Mutating an antibody Fv against a fibronectin domain of EphA4

The target was a fibronectin type-III domain of human ephrin type-A receptor 4 (EphA4), a receptor tyrosine kinase. The site lay along several β-strands and their adjoining loops, which exposed both side chains and backbone to the binder, an antibody Fv.

Target sequence: PPSAPLNLISNVNETSVNLEWSSPQNTGGRQDISYNVVCKKCGAGDPSKCRPCGSGVHYTPQQNGLKTTKVSITDLLAHTNYTFEIWAVNGVSKYNPNPDQSVSVTVTTNQA

Starting design: VH: QVQLVQSGAEVKKPGASVKVSCKAFGYTFTKHFMHWVRQAPGQGLEWVGWINPETDNTNYAQKFQGRVTMTRDTSISTAYMELSRLRSDDTAVYYCARIDGTTTGYNWAGYWGQGTMVTVSS VL: DIQMTQSPSSVSASVGDRVTIACRASQSVNNNLNWYQQRPGKAPQLLIYAAKKLQSGVPSRFSGSGSGTDFTLTINSLQPEDFATYYCQQTVNSRFTFGGGTKLEIK

Here is the predicted structure of the unmutated complex.
């Protein structure tokens, strides 16, 4: 399986976040690396209180199966805490994700 | 051992351009973003921008937008910063610095070059 | 852009003293705040990342506190090698900005 994406950088606006990262150091010996984006809202940073961000959130170019190392996430609520995870997967590992395959960032969207 | 080696000191006249290089050793150059940070004599640190060597994407501080260009040559593991239309207040030491981070999204400048003094005088 | 304000701009202290340095962000950066030490003639070195986490090899007399907009670097029992300039840096919003610095001088 691939190692985690590196150097996750966020650019935060009122209702959008742009994410960019570097490809994994270790590809797991394969060239079919892709990325899945997970969006969560977690109360007070407590993992036990996380909920998905919901279907109203839009991802450009797409949420899953990304072949590039950046994504634009829009239609977020202003002044709201979000956690984003970027999971590196390949054809073998995409069905059994391991936390060592992800990098995350927690941001608060800007006020209106 | 990670090491960043920068080009030597430059003396320039106002209105000229300068291009500083930063050669990376000891790691896979494309797997880390690179900061450029400057420090005028006796003054604080000032972020100029960063480049993603894997994609050539850049982000510049507002103050330098329109005057700075960051590039890289992945075949020789070298990042470049070019600053145009130089003024006397661009006199500073210019550092490159590798971005490091955790899997929880915290980033910092972990390895710094030795600095390149750029002096702008008439 | 997020502005980072450090205070004081300089402080005089003696070996053995406890020193605190403040950093304030113009908007919340959560815990995305680093502290660097710069000795004269040298490149900066990371002391603390994620507001409170001590970088490997940094002495335990250094500590960071705060979250959101207000942050403090504390040096307990100041040593001769700690006389340097200290910078905070926010890292969110892809625009990495430094505070103005705090010069720590021997009294």
């Amino acid at each position: 399986p691939p190692s985690a994406p590196l150097n996750l950088i966020s650019n935060v606006n009122e209702t959008s976040v742009n994410l960019e990262w570097s490809s994994p150091q270790n590809t797991g010996g394969r060239q079919d690396i892709s990325y899945n984006v997970v969006c969560k809202k977690c109360g007070a940073g407590d993992p036990s209180k996380c909920r998905p961000c919901g279907s109203g959130v839009h991802y450009t170019p797409q949420q899953n199966g990304l072949k590039t190392t950046k994504v634009s996430i829009t239609d977020l609520l202003a002044h709201t805490n979000y956690t984003f995870e970027i999971w590196a997967v390949n054809g073998v590992s995409k069905y059994n994700p391991n936390p060592d395959q992800s990098v995350s960032v927690t941001v608060t969207t800007n006020q209106a | 051992q990670v090491q960043l080696v920068q080009s030597g000191a430059e003396v320039k006249k106002p209105g000229a351009s300068v291009k500083v290089s930063c050669k990376a050793f000891g790691y896979t150059f494309t797997k880390h973003f690179m900061h450029w940070v400057r420090q005028a004599p006796g003054q604080g640190l000032e972020w100029v921008g960063w480049i993603n060597p894997e994609t050539d994407n850049t982000n510049y501080a507002q103050k330098f937008q329109g005057r700075v260009t960051m590039t890289r040559d992945t075949s020789i593991s070298t990042a470049y910063m070019e600053l145009s239309r130089l003024r006397s207040d661009d006199t500073a030491v210019y550092y490159c610095a590798r971005i490091d981070g955790t899997t929880t999204g915290y980033n910092w400048a972990g390895y710094w070059g030795q600095g390149t003094m750029v002096t702008v005088s008439s | 852009d997020i502005q980072m304000t450090q205070s004081p701009s300089s402080v005089s202290a003696s070996v053995g003293d406890r020193v605190t340095i403040a950093c304030r962000a113009s908007q919340s950066v959560n815990n995305n705040l680093n502290w660097y030490q710069q000795r004269p003639g040298k490149a900066p070195q990371l002391l603390i990342y994620a507001a409170k986490k001590l970088q490997s090899g940094v002495p335990s007399r250094f500590s960071g506190s705060g979250s959101g907009t207000d942050f403090t670097l504390t040096i307990n029992s100041l040593q001769p090698e700690d006389f340097a300039t200290y910078y905070c840096q926010q890292t969110v919003n892809s625009r990495f900005t430094f505070g103005g610095g705090t010069k720590l001088e021997i009294k």

All structures and outcomes were computed, and none was measured by experiment. HC and LC mark the binder's heavy and light chains, numbered sequentially rather than by an antibody scheme. Each mutant was made from, and compared with, the best design so far, called the baseline.

At the start, HC F33 lay against target N7, I9, E20 and W21, while HC N52 and N57 hydrogen-bonded to target E20. CDR-H3 paired backbone to backbone with target S104, as CDR-L3 did with target S10.

The model indicated that HC N57S left the interface about as strong as before. In CDR-H2, asparagine had both hydrogen-bonded to target E20 and rested against it. The shorter serine kept only the bond, while HC N52 took up packing there, perhaps compensating. The baseline stayed.

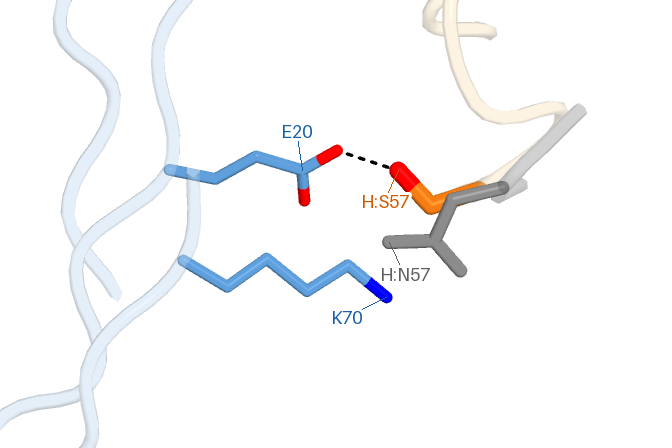
HC N57S beside target E20 and K70, with the old side chain gray, the new one orange and target residues blue. Throughout, dashed lines are the polar contacts of just the one model drawn; the description keeps to bonds found in a majority of the models.

For HC I99Q, the predicted binding outlook was slightly positive. This CDR-H3 isoleucine had only grazed target N7, and glutamine grazed both N7 and I9, while HC F33 lost its packing on target W21. These contacts did not clearly explain the gain. The mutant became the baseline.

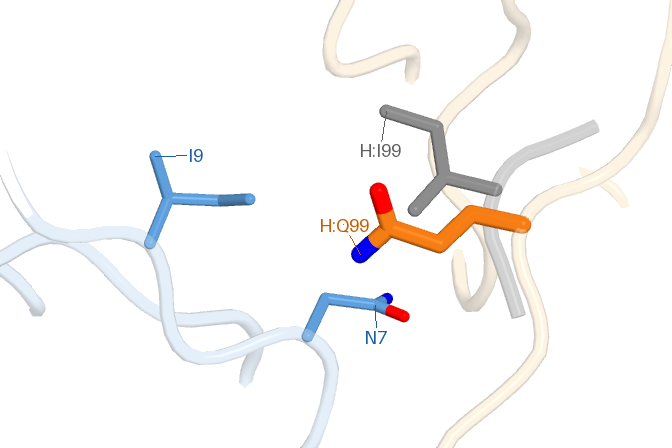
HC I99Q beside target N7 and I9.

The calculation placed HC M34L + HC T103V + LC N32Y above the baseline. In CDR-L1, asparagine had made no lasting contact, whereas tyrosine lay against target V105 and T106 and hydrogen-bonded to the T106 backbone. Its long aromatic side chain plausibly bridged a gap. HC V103 kept the backbone bond to target S104 but lost threonine's packing on target V103, and HC position 34 stayed out of contact. All three were carried forward.

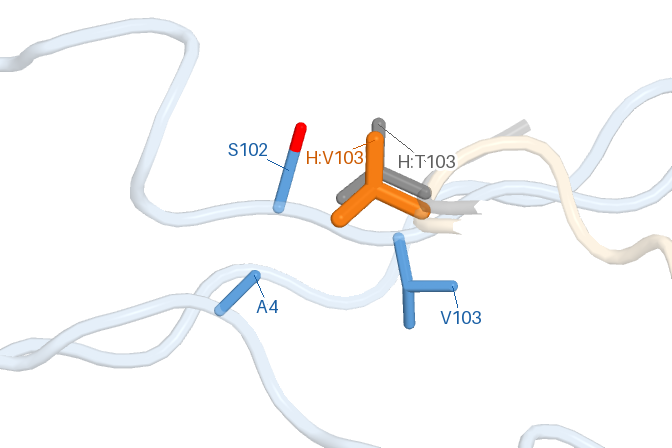
HC T103V beside target A4, S102 and V103.

Following HC T102V + HC V103T + LC V92L, predicted binding was essentially unchanged. HC V102 replaced a glancing contact with packing on target L6 and N7 and a backbone bond to N7. However, HC positions 103 and 105 both lost their bonds to target S104, suggesting that CDR-H3 traded one attachment for another. LC L92 made the same contacts as valine. None was kept.

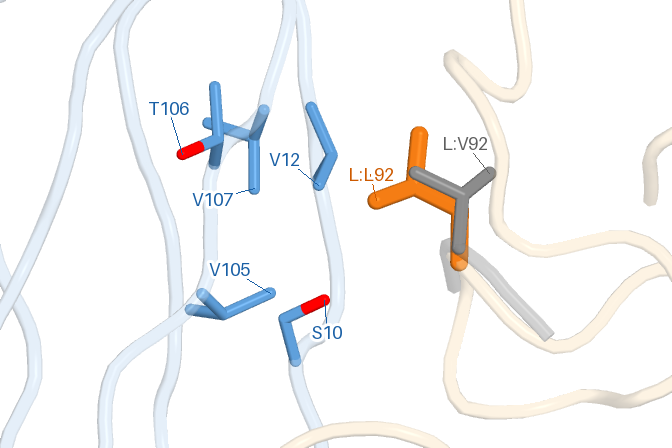
LC V92L beside target S10, V12 and V105 to V107.

The bottom line on LC Y32N was poorer predicted binding. Restoring asparagine removed this position's contacts with target V105 and T106, the binder shifted, and several HC contacts with target E20 disappeared. This single reversion isolated the tyrosine's value and suggested that it helped position the whole Fv. Tyrosine stayed.

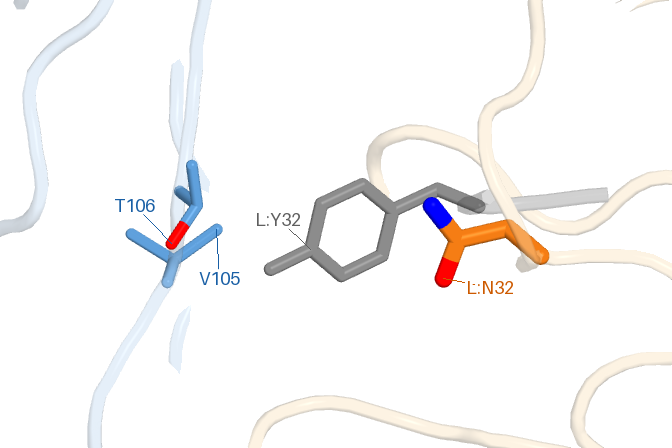
LC Y32N beside target V105 and T106.

According to the model, HC Q99I + HC V103T + HC G105N weakened the interface. HC position 99 went from packing on target I9 to brushing it, and both backbone-to-backbone bonds with target S104 were lost. HC N105 still bonded to that backbone and lay against target V103, but this apparently did not replace the original pairing. The baseline held.

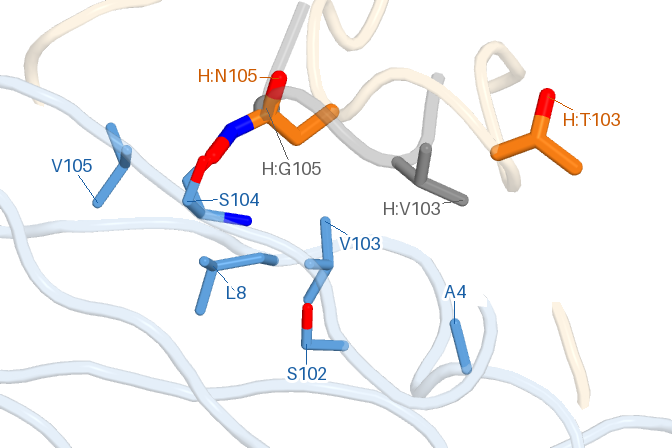
HC G105N + HC V103T beside target A4, L8 and S102 to V105.

The computed outlook for HC N57S + HC Q99L + HC W108Y + LC N31T was slightly positive. Where glutamine had packed only on target I9, HC L99 also packed on target N7 and bonded to it through its own backbone. Leucine's nonpolar bulk may have suited that surface, although its share was not isolated. HC S57 kept the bond to target E20, and the other two positions made no stable contact. All four entered the baseline.

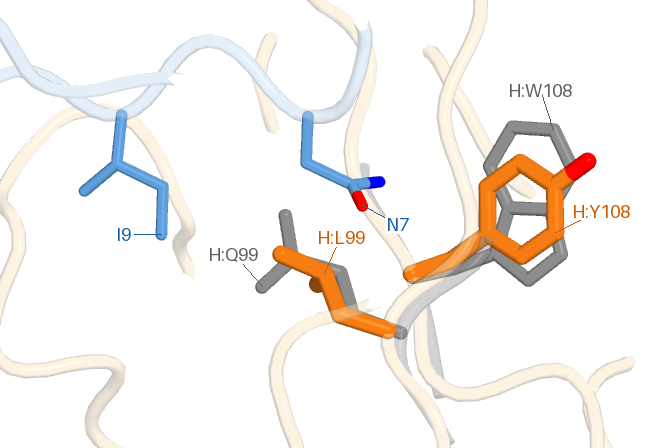
HC Q99L + HC W108Y with target N7 and I9.

HC V103T + HC G105N + HC N107Q was predicted to rank far below the baseline. HC N107 had hydrogen-bonded to the backbone of target L8, but glutamine, one carbon longer, only skimmed it. HC N105 now bonded there, and the pairing with target S104 survived, yet CDR-H1 lost contacts with target E20, S23 and Q25. Added bulk in CDR-H3 may have disturbed the neighboring loop. The mutant was dropped.

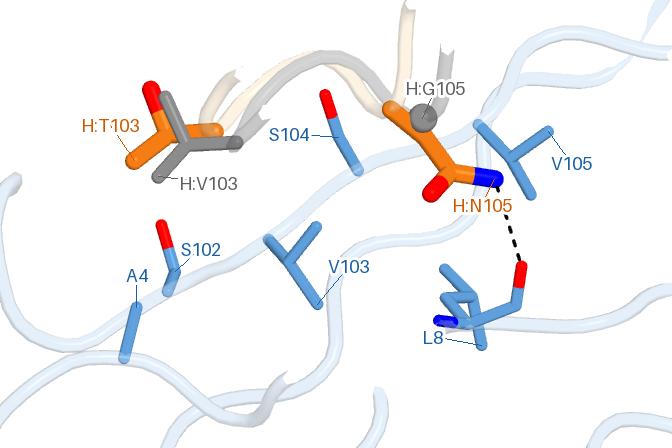
HC G105N + HC V103T with target A4, L8 and S102 to V105.

After LC V92A, the complex showed slightly improved predicted binding. This CDR-L3 residue bonded to target S10 through its backbone, which alanine did too. The smaller side chain may have let the loop settle, since LC N93 gained packing on target V12, although HC T28 lost its bond to target Q25. Alanine was carried forward.

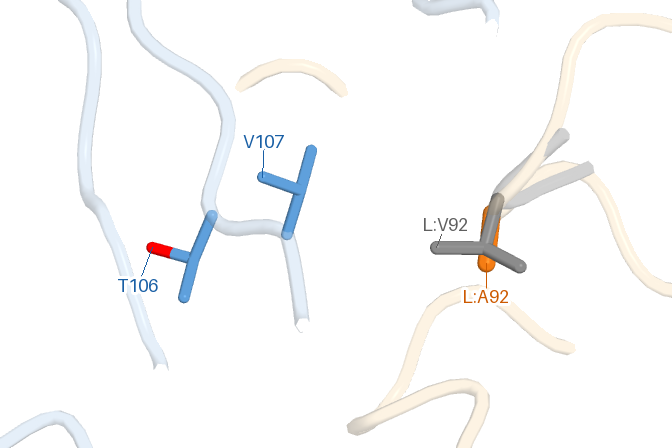
LC V92A beside target T106 and V107.

On balance, HC S57N + HC L99I + HC V103T + HC Y106G left predicted binding about the same. HC N57 regained packing on target E20, while HC I99 bonded to target N7 but lacked leucine's packing. HC T103 kept the bond to target S104, and HC position 106 remained out of contact. New HC K31 contacts may have offset losses elsewhere, including the bond from HC N107 to target L8. The baseline stayed.

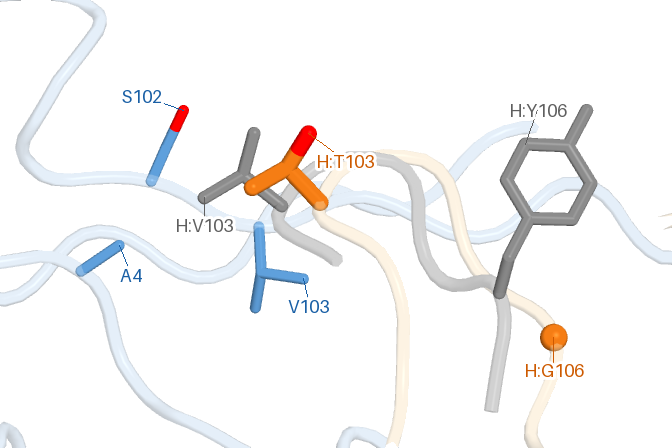
HC V103T + HC Y106G with target A4, S102 and V103.

In the model, HC F33H + LC N30S + LC Y32S + LC N93M greatly weakened the interface. Phenylalanine had covered target N7, I9, E20 and W21, whereas the smaller, more polar histidine reached only I9. The serines abandoned CDR-L1's contacts with target V105 and T106, and methionine still touched target V12 but lost the backbone bond. Stripping both chains of contacts probably explained the size of the fall. None was kept.

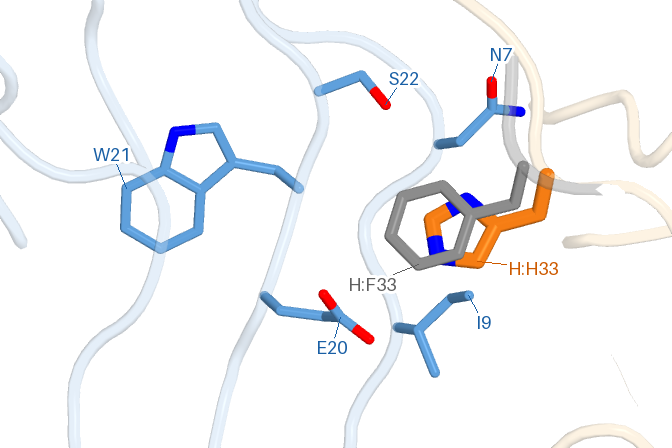
HC F33H beside target N7, I9, E20, W21 and S22.

The predicted outlook for LC K52S was neutral. Neither lysine nor serine at this CDR-L2 position held the target, so little was directly at stake. New hydrogen bonds from CDR-H1 to target S22 and Q25 brought no evident benefit, and the baseline was unchanged.

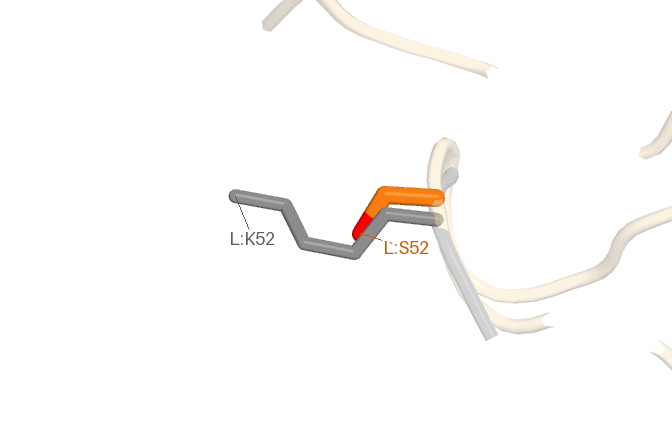
LC K52S, with no target residue close enough to draw.

The calculation put HC A109S + HC G110D + LC K52S below the baseline. None of these positions engaged the target before or after. Since LC K52S alone had been neutral, the CDR-H3 pair was the likelier cause. Larger, more polar residues may have reshaped the loop, as HC L99 lost packing on target N7 while HC N107 gained it. The mutant was set aside.

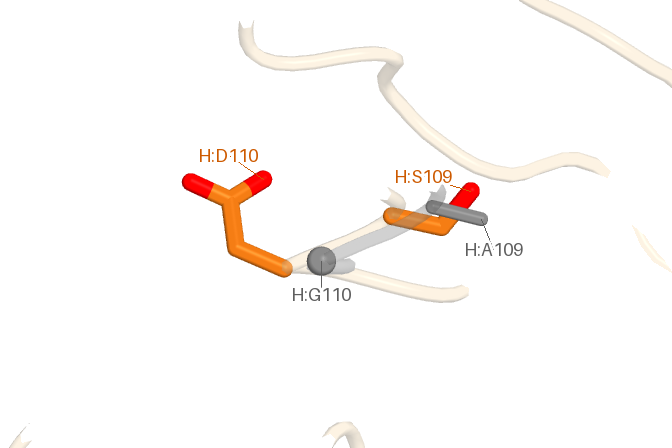
HC A109S + HC G110D, with no target residue close enough to draw.

Following HC L99M + HC V103T + LC A92L, modelled binding was impaired. Each position kept its contacts, and LC L92 added packing on target V107, so the local picture did not explain the result. The cost may have been indirect, since HC F33 lost target N7 and LC N93 lost target V12. The baseline held.

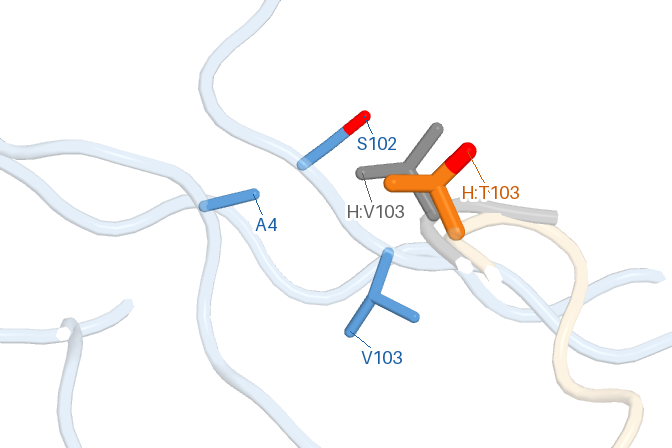
HC V103T beside target A4, S102 and V103.

The verdict on HC T55S + HC Y106H + LC K53T was slightly improved predicted binding. In CDR-H2, threonine had only brushed target E20 and T69, whereas serine hydrogen-bonded to E20. Without the methyl group, its hydroxyl may have turned more freely toward the carboxylate. The other two positions remained out of contact, and LC N30 lost its bond to target T106. All three were kept.

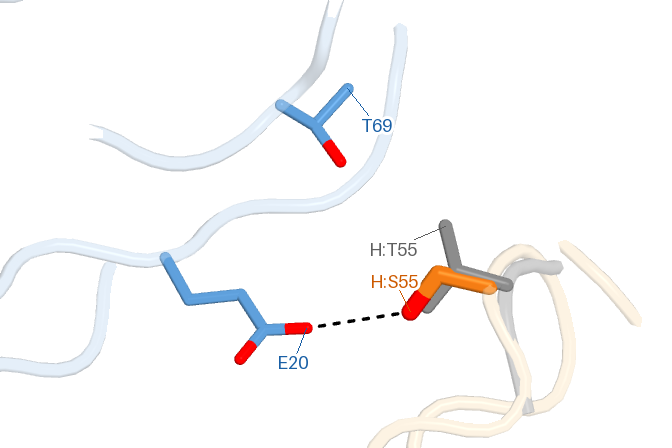
HC T55S beside target E20 and T69.

That mutant was the best overall, ranking far above the start with a confidently predicted interface. It carried HC M34L + T55S + N57S + I99L + T103V + Y106H + W108Y and LC N31T + N32Y + K53T + V92A.

Final design: VH: QVQLVQSGAEVKKPGASVKVSCKAFGYTFTKHFLHWVRQAPGQGLEWVGWINPESDSTNYAQKFQGRVTMTRDTSISTAYMELSRLRSDDTAVYYCARLDGTVTGHNYAGYWGQGTMVTVSS VL: DIQMTQSPSSVSASVGDRVTIACRASQSVNTYLNWYQQRPGKAPQLLIYAAKTLQSGVPSRFSGSGSGTDFTLTINSLQPEDFATYYCQQTANSRFTFGGGTKLEIK

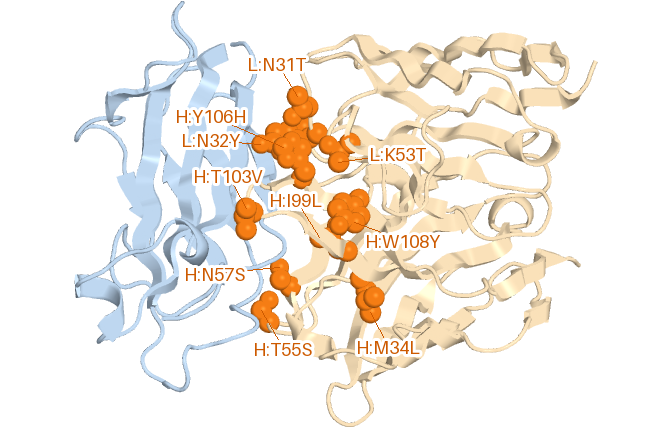
The final complex, with the target pale blue, the binder pale orange and side chains that differ from the start as orange spheres.

For this target, the predictions most clearly favored tyrosine at LC 32, reaching target V105 and T106. They slightly favored a small alanine at LC 92. With less certainty, because the mutations came in groups, they favored phenylalanine at HC 33 and leucine at HC 99 over target N7 and I9. Small hydrogen-bond donors at HC 52, 55 and 57 surrounded target E20, with serine or asparagine serving about equally at HC 57.

The favored designs also engaged exposed backbone, through HC V103 and G105 at target S104, HC N107 at target L8, and LC N93 and S94 at target V12 and S10. The predictions argued against shrinking the contacting aromatics and, from combined mutations only, against enlarging HC G105, N107, A109 or G110. A new contact often brought no predicted gain when others were lost elsewhere.